User: The target is a response regulatory domain-containing protein from Azorhizobium, possibly just one domain of it, and the binder is a nanobody.

Target sequence: MASAAYRPDLSDASPTVLVAEDDAFLRLMIADALRDAGITVIEAATADEAFTALAAGLVVHAVFTDVRMPGSMDGVELRRRLGAHWPDLPVVVTSGDLDPTVAAQLPDFVAKPYDLETVVVLILDRLRG

Starting nanobody: QVQLVESGGRLVQTGGSLRLSCAASGDTDSILIQGWFRQAPGKEREFVAAIRWIDGRTYYADSVAGRFTISRDNAKNTVALQMNSLKPEDTAIYYCAALGKLSGGGFEYYWGQGTQVTVSS

Backbone model:
């Protein structure tokens, strides 16, 4: 059973997923696909923005993050920091050009290009547990 | 590869209307979403509106919601942006953009060269 440190009771009206993606069109499409599946989505254009929101007390049940984004940290570093602060929070990382050795060490990695539905199914699976 | 060509930018008065058009050619079957960004002098490029290719769902920046309408003419492979109730803050170069899915993997943006919209008081 997953830790409840950052995962509110599953009886909440809808789970919340943070999407960190700097590509505006791709961010819109994946956020919309997740919302169509009943998920509340918070969008961030950078890993810095995402981390700042979580550090300020935003409660989410999963994170979907790109690797390459502008700012002071990339998505691999974001995942590392989230794991240190919230070890039971699922973090799915996506990239088109991540070193295969680094990608193999990530617990949840989705190579680009991805089908939107494949990502939705993965996120729903991680939300259940 | 996809080529995008914008047209229709011009000078209009505050409160006026303008319609921009964007013609797509090349490998247009690869397009997932097409829309518009704009860039005012000294500012970063910002999202304006988009239309999802498969089902025509539309998206708008808060700053233009209710004033701008995006639409698609599938017969001509064109996307149009109807801009009503124009304000001086809408003055910018408007860029047509599309996100495509590459057959070898990845996603790629395609950009037009831009069309100038100027809204005078």

Where is the site?

Advisor: It spans the target's helical residues Ala24, Phe25, Leu26, Leu28, Met29, Asp32, Asp36 and Leu116, and loop residues Asp23, Lys112, Pro113 and Tyr114. Numbering runs sequentially along each chain, not by an antibody scheme. All structures and outcomes here are computed, not measured.

User: The starting nanobody is the current lead, and all mutations are in the binder. In CDR3, Ala97 touches target Phe25, and Phe107 touches target Leu26 and Tyr114. Is a candidate with A97Y and F107M expected to keep, gain or lose binding?

Advisor: It is likely to lose a great deal. No reliable pose emerges, so neither mutation can be singled out.

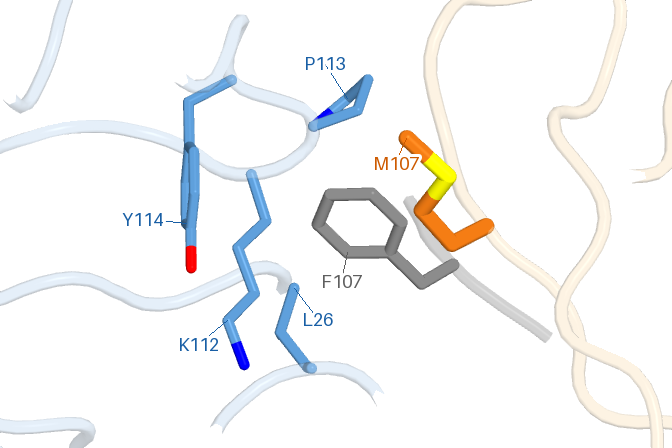
F107M laid onto the lead's pose near Leu26 and Tyr114, with the old side chain gray, the new one orange and target residues blue. Throughout, dashed lines are the polar contacts of just the one model drawn; a bond that most other predictions lack is treated as absent in the text.

User: Arg57 in CDR2 forms salt bridges with target Asp32 and Asp36. What is R57G likely to do to binding, together with A97R beside target Phe25?

Advisor: Likely little, so the lead stays. Gly57 has no steady contact, while Arg97 still touches Phe25 and forms a salt bridge with target Asp23. Binder Tyr109 loses its hydrogen bonds to Asp23 and the Phe25 backbone, and its packing against Phe25. The new charge pair may offset these losses.

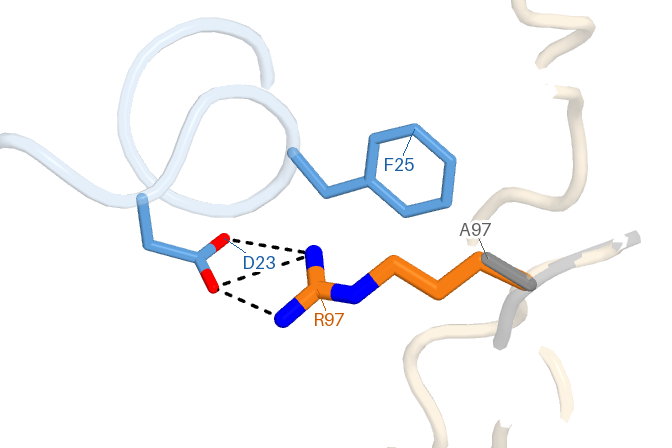
A97R with target Asp23 and Phe25.

User: Ala50 in CDR2 also touches target Phe25. How should A50I with F107R, replacing the ring against target Leu26 and Tyr114, rank against the current lead?

Advisor: Far below it in the predictions, with no dependable pose. Isoleucine might crowd Phe25, or arginine's charge might suit a largely nonpolar patch poorly.

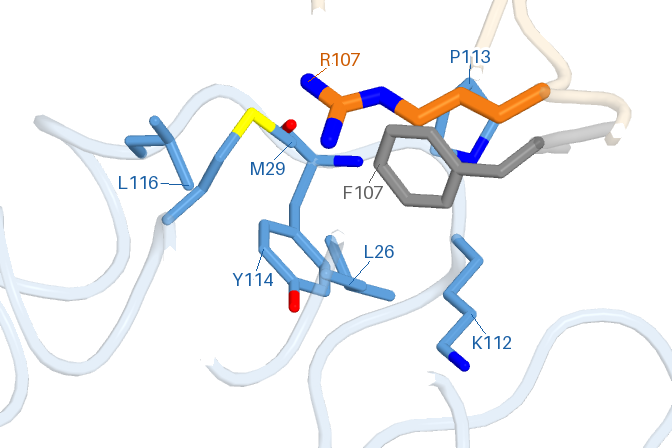
F107R laid onto the lead's pose near target Leu26, Met29 and Tyr114.

User: Lys101 in CDR3 has no steady target contact. Is K101R, with A97I beside target Phe25, likely to harm binding?

Advisor: Yes, it is likely harmful. Ile97 still touches Phe25, and Arg101 finds no steady partner. Binder Ile33 gains target Leu28, but Arg57 stops packing against target Asp32, and Tyr109 loses its hydrogen bond to the Phe25 backbone. The branched side chain may shift the fit slightly.

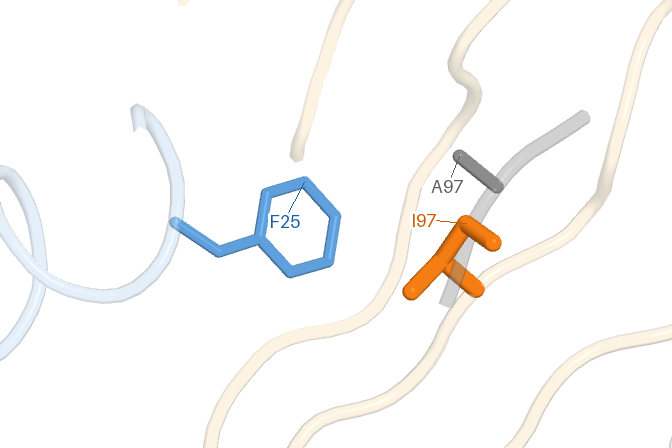
A97I with target Phe25.

User: In CDR1, Ile33 rests against target Phe25 and Met29, while Gly35 only grazes Phe25. Would I33F with G35I keep, gain or lose binding?

Advisor: It is predicted to lose heavily. Phe33 keeps both partners and Ile35 presses against Phe25, but binder Leu32, Phe37 and Arg57 lose their packing with target Met29, Ala24 and Asp32, respectively. The extra bulk may hold the surfaces apart.

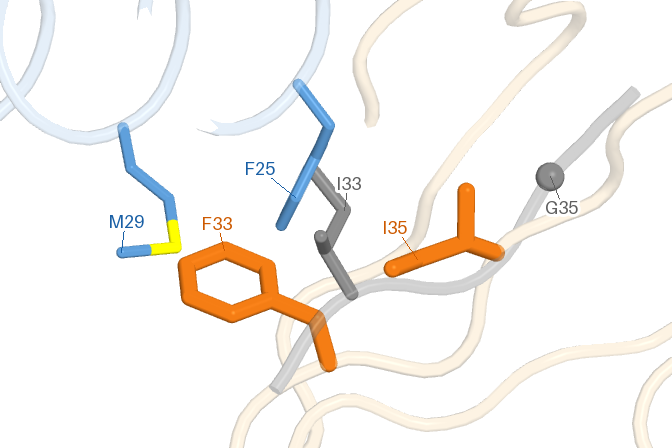
I33F and G35I with target Phe25 and Met29.

User: What is I33W with R57Y likely to do? It replaces the isoleucine on target Phe25 and Met29, and the arginine paired with target Asp32 and Asp36.

Advisor: Likely diminish binding sharply, and the model cannot place the binder reliably. An earlier candidate held level without Arg57, which casts some suspicion on tryptophan, though that candidate had a new salt bridge to compensate.

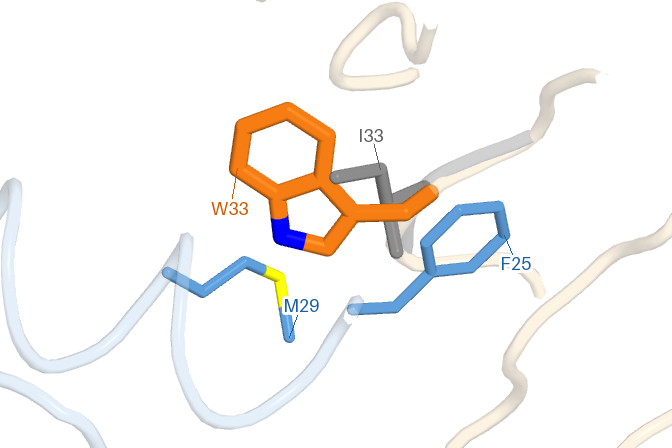
I33W laid onto the lead's pose beside target Phe25 and Met29.

User: Tyr109 in CDR3 lies against target Asp23 and Phe25, hydrogen bonding to Asp23 and the Phe25 backbone. How should Y109W rank, paired with I33H beside target Phe25 and Met29?

Advisor: Far below the current lead, as computed, with no trustworthy pose. Histidine brings polarity to a greasy contact, and tryptophan is larger and lacks the hydroxyl. Either could matter.

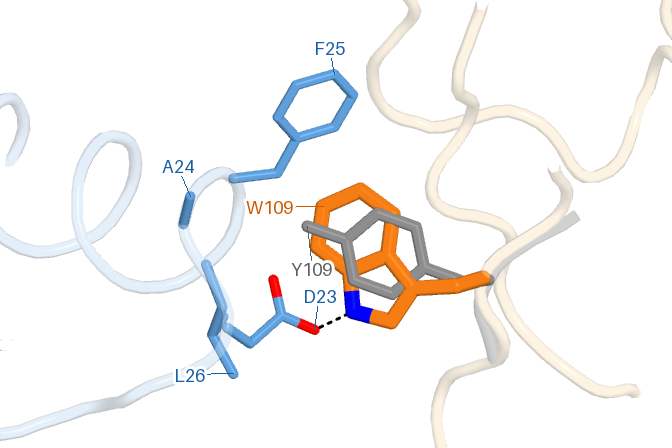
Y109W with target Asp23, Ala24, Phe25 and Leu26.

User: Is G35L with F107W likely to be harmful? The glycine skims target Phe25, and the phenylalanine meets target Leu26 and Tyr114.

Advisor: Yes, likely very harmful, and the binding pose is uncertain. Both mutations add volume, so crowding is plausible but unconfirmed.

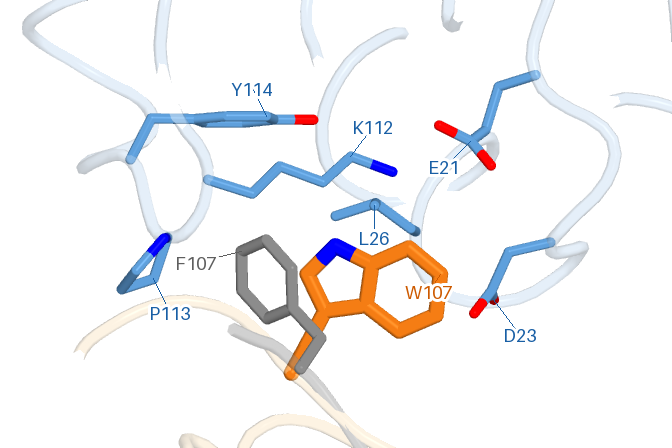
F107W laid onto the lead's pose near target Leu26, Lys112 and Tyr114.

User: Should I expect I33T with F107H to keep, gain or lose binding? The old residues cover target Phe25 and Met29, and Leu26 and Tyr114, respectively.

Advisor: Expect a large loss, with no convincing pose. Two hydrophobic side chains become smaller and more polar, which may leave the target's nonpolar surface poorly covered.

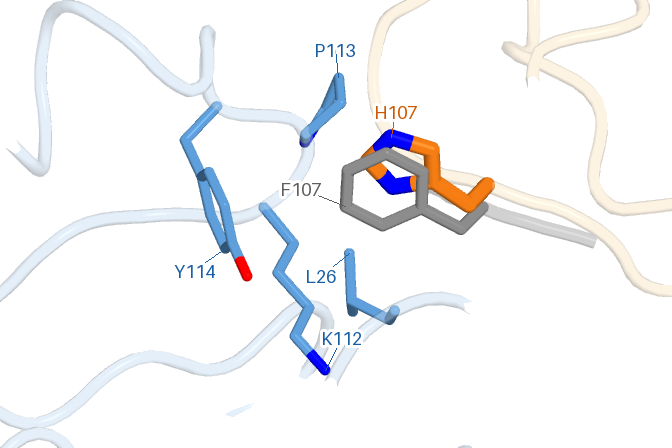
F107H laid onto the lead's pose near target Leu26 and Tyr114.

User: What is K101I with Y109N likely to do? Lys101 has no steady partner, while Tyr109 packs and hydrogen bonds at target Asp23 and Phe25.

Advisor: Likely enhance binding greatly, and this becomes the current lead. Asn109 keeps only a hydrogen bond to Asp23, and Ile101 has no steady contact. The contacts don't explain the gain well. A compact polar residue may let CDR3 settle better, but either mutation could be responsible.

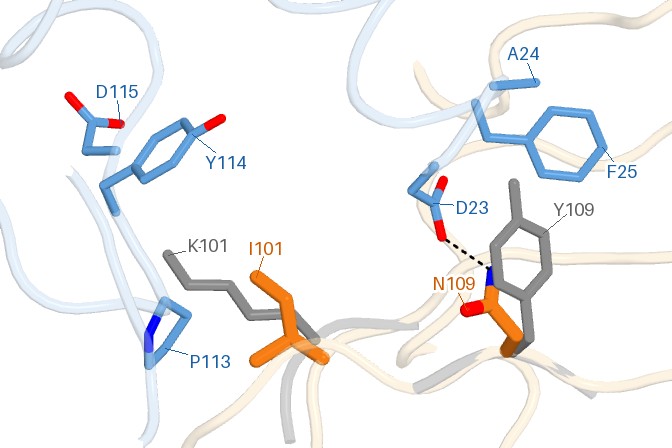
Y109N and K101I with target Asp23, Phe25, Pro113 and Tyr114.

User: In this lead, Phe107 touches target Leu26, Lys112, Pro113 and Tyr114, and Asp55 in CDR2 has no steady contact. How should D55G with F107Y rank?

Advisor: Above it in the predictions, so both mutations carry forward. Tyr107 keeps Leu26, Lys112 and Pro113 and hydrogen bonds to the Tyr114 backbone, plausibly anchoring the ring through its hydroxyl. Gly55 has no steady contact, though removing a negative charge might help against a site bearing several aspartates.

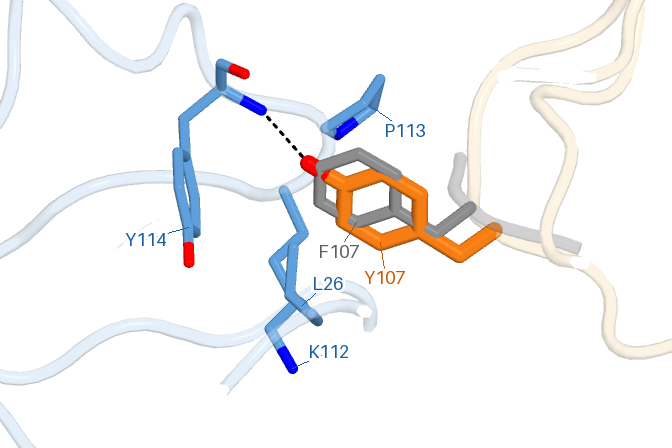
F107Y with target Leu26, Lys112, Pro113 and Tyr114.

User: Ile33 still touches target Phe25 and Met29, and Gly35 still brushes Phe25. Is I33M with G35M likely to be harmful?

Advisor: Yes, a large loss is predicted. Met33 keeps Met29 but trades Phe25 for target Leu28, and Met35 meets Phe25. Binder Asn109 and Trp111 gain Phe25, Leu99 gains Met29, and Ala50 loses Phe25. Phe25 seems to sit differently, and added contacts need not mean a better fit.

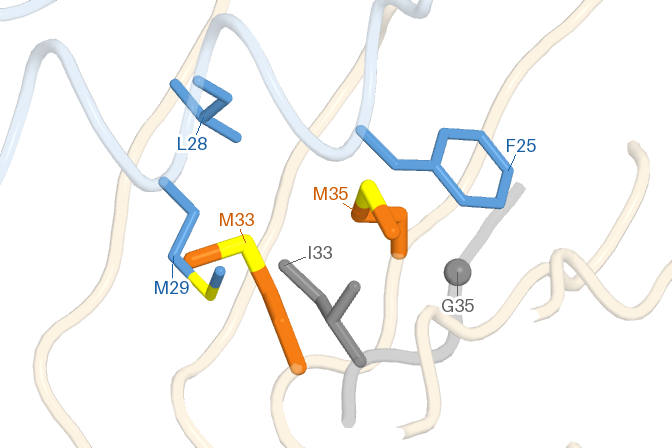
I33M and G35M with target Phe25, Leu28 and Met29.

User: Would I33L with Y107F keep, gain or lose binding? Ile33 meets target Phe25 and Met29, and Tyr107 holds the hydrogen bond to target Tyr114's backbone.

Advisor: It is likely to lose a lot. Leu33 keeps the same partners, and Phe107 touches target Leu26, Lys112, Pro113 and Tyr114 without the hydrogen bond. That fits a useful role for the hydroxyl, although leucine's different branching may also cost something.

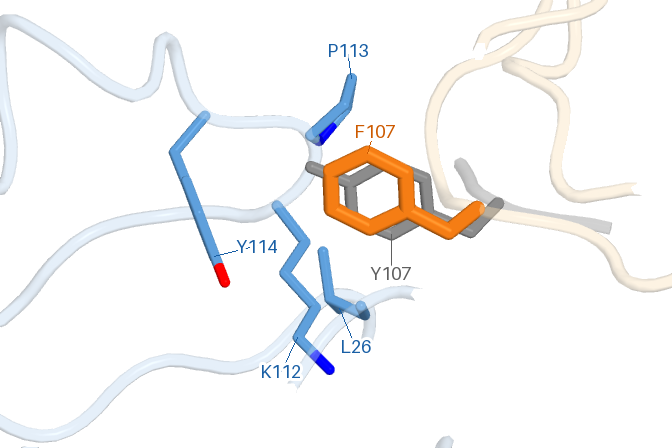
Y107F with target Leu26, Lys112, Pro113 and Tyr114.

User: Leu99 in CDR3 lies against target Phe25 and Leu26. What is L99I likely to do, combined with G35N at the edge of Phe25?

Advisor: Likely diminish binding severely, leaving no credible pose. Every replacement for Gly35 so far has fared badly, suggesting little room there, but each came with another mutation.

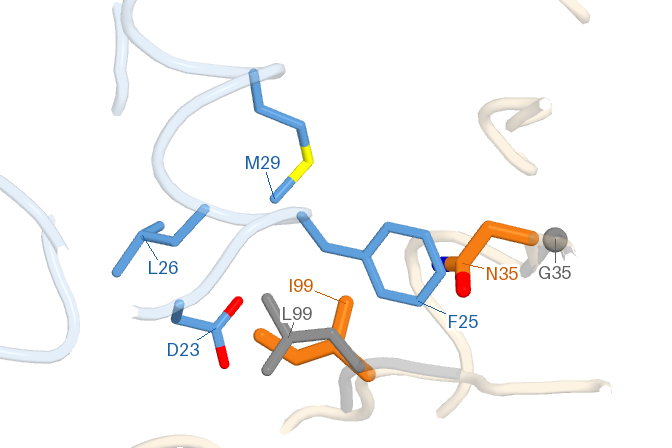
L99I and G35N laid onto the lead's pose near target Phe25, Leu26 and Met29.

User: Gln34 in CDR1 hardly reaches target Phe25, while Tyr107 contacts target Leu26, Lys112, Pro113 and the Tyr114 backbone. How should Q34E with Y107L rank?

Advisor: Far below the current lead, by prediction. Glu34 remains marginal, and Leu107 only grazes Leu26 and Pro113. Losing the ring's reach and its hydrogen bond is the likelier cause, though the new charge could contribute.

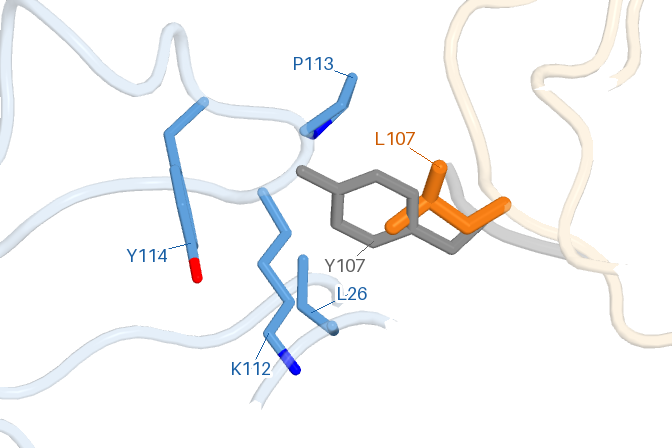
Y107L with target Leu26, Lys112, Pro113 and Tyr114.

User: In CDR2, Arg52 touches target Met29 and forms a salt bridge with target Asp32. Tyr59 touches target Leu28 and Asp32, hydrogen bonding to the latter. Is R52M with Y59H likely to be harmful?

Advisor: No, likely neutral, and the lead is unchanged. Met52 lies against Met29 and Asp32, and His59 against Leu28 and Asp32. Both polar links vanish, so packing may matter more at these positions.

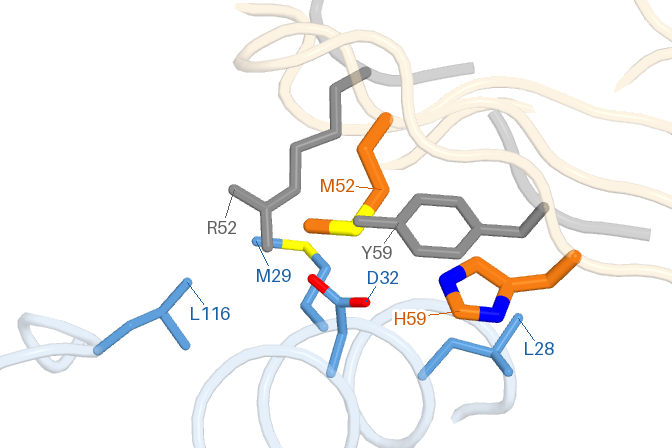
Y59H and R52M with target Leu28, Met29 and Asp32.

User: Is Y59F with L102P expected to keep, gain or lose binding? Tyr59 has those contacts with target Leu28 and Asp32, and Leu102 in CDR3 has no steady partner.

Advisor: It is likely to gain, and becomes the current lead. Phe59 keeps both partners without the hydrogen bond, again suggesting that bond is dispensable. Pro102 has no steady contact but might stiffen the loop. Their contributions can't be separated.

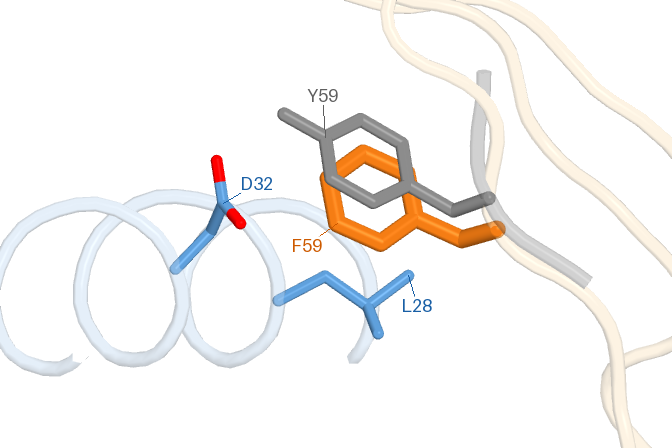
Y59F with target Leu28 and Asp32.

User: Which design is best overall?

Advisor: That one, carrying D55G, Y59F, K101I, L102P, F107Y and Y109N. It is predicted to bind far better than the start, with a confidently modelled interface.

Its sequence: QVQLVESGGRLVQTGGSLRLSCAASGDTDSILIQGWFRQAPGKEREFVAAIRWIGGRTFYADSVAGRFTISRDNAKNTVALQMNSLKPEDTAIYYCAALGIPSGGGYENYWGQGTQVTVSS

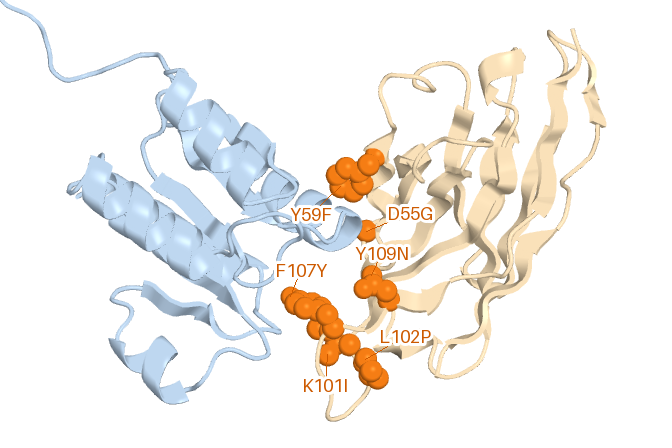
The whole final complex, with the target pale blue, the binder pale orange and side chains that differ from the start as orange spheres.

User: What does this target want from a binder?

Advisor: The predictions favor a close hydrophobic fit around target Phe25, made by binder Ile33, Ala50, Ala97, Leu99 and framework residues Phe37 and Phe47, with Gly35 leaving room. Binder Leu32, Ile33 and Arg52 cover target Met29.

They also favor tyrosine at binder position 107, lying against target Leu26, Lys112 and Pro113 and hydrogen bonding to the Tyr114 backbone. Binder Ile101 reaches Pro113 in the best design, and a compact Asn109 hydrogen bonds to target Asp23. At target Leu28 and Asp32, a ring at binder position 59 appears to need no hydroxyl. Binder Arg57 pairs with target Asp32 and Asp36, though that may be replaceable.

The predictions discourage replacing binder Ile33, filling position 35, or putting anything but tyrosine or phenylalanine at 107. Since every mutation came in a pair, these preferences for single positions remain inferences.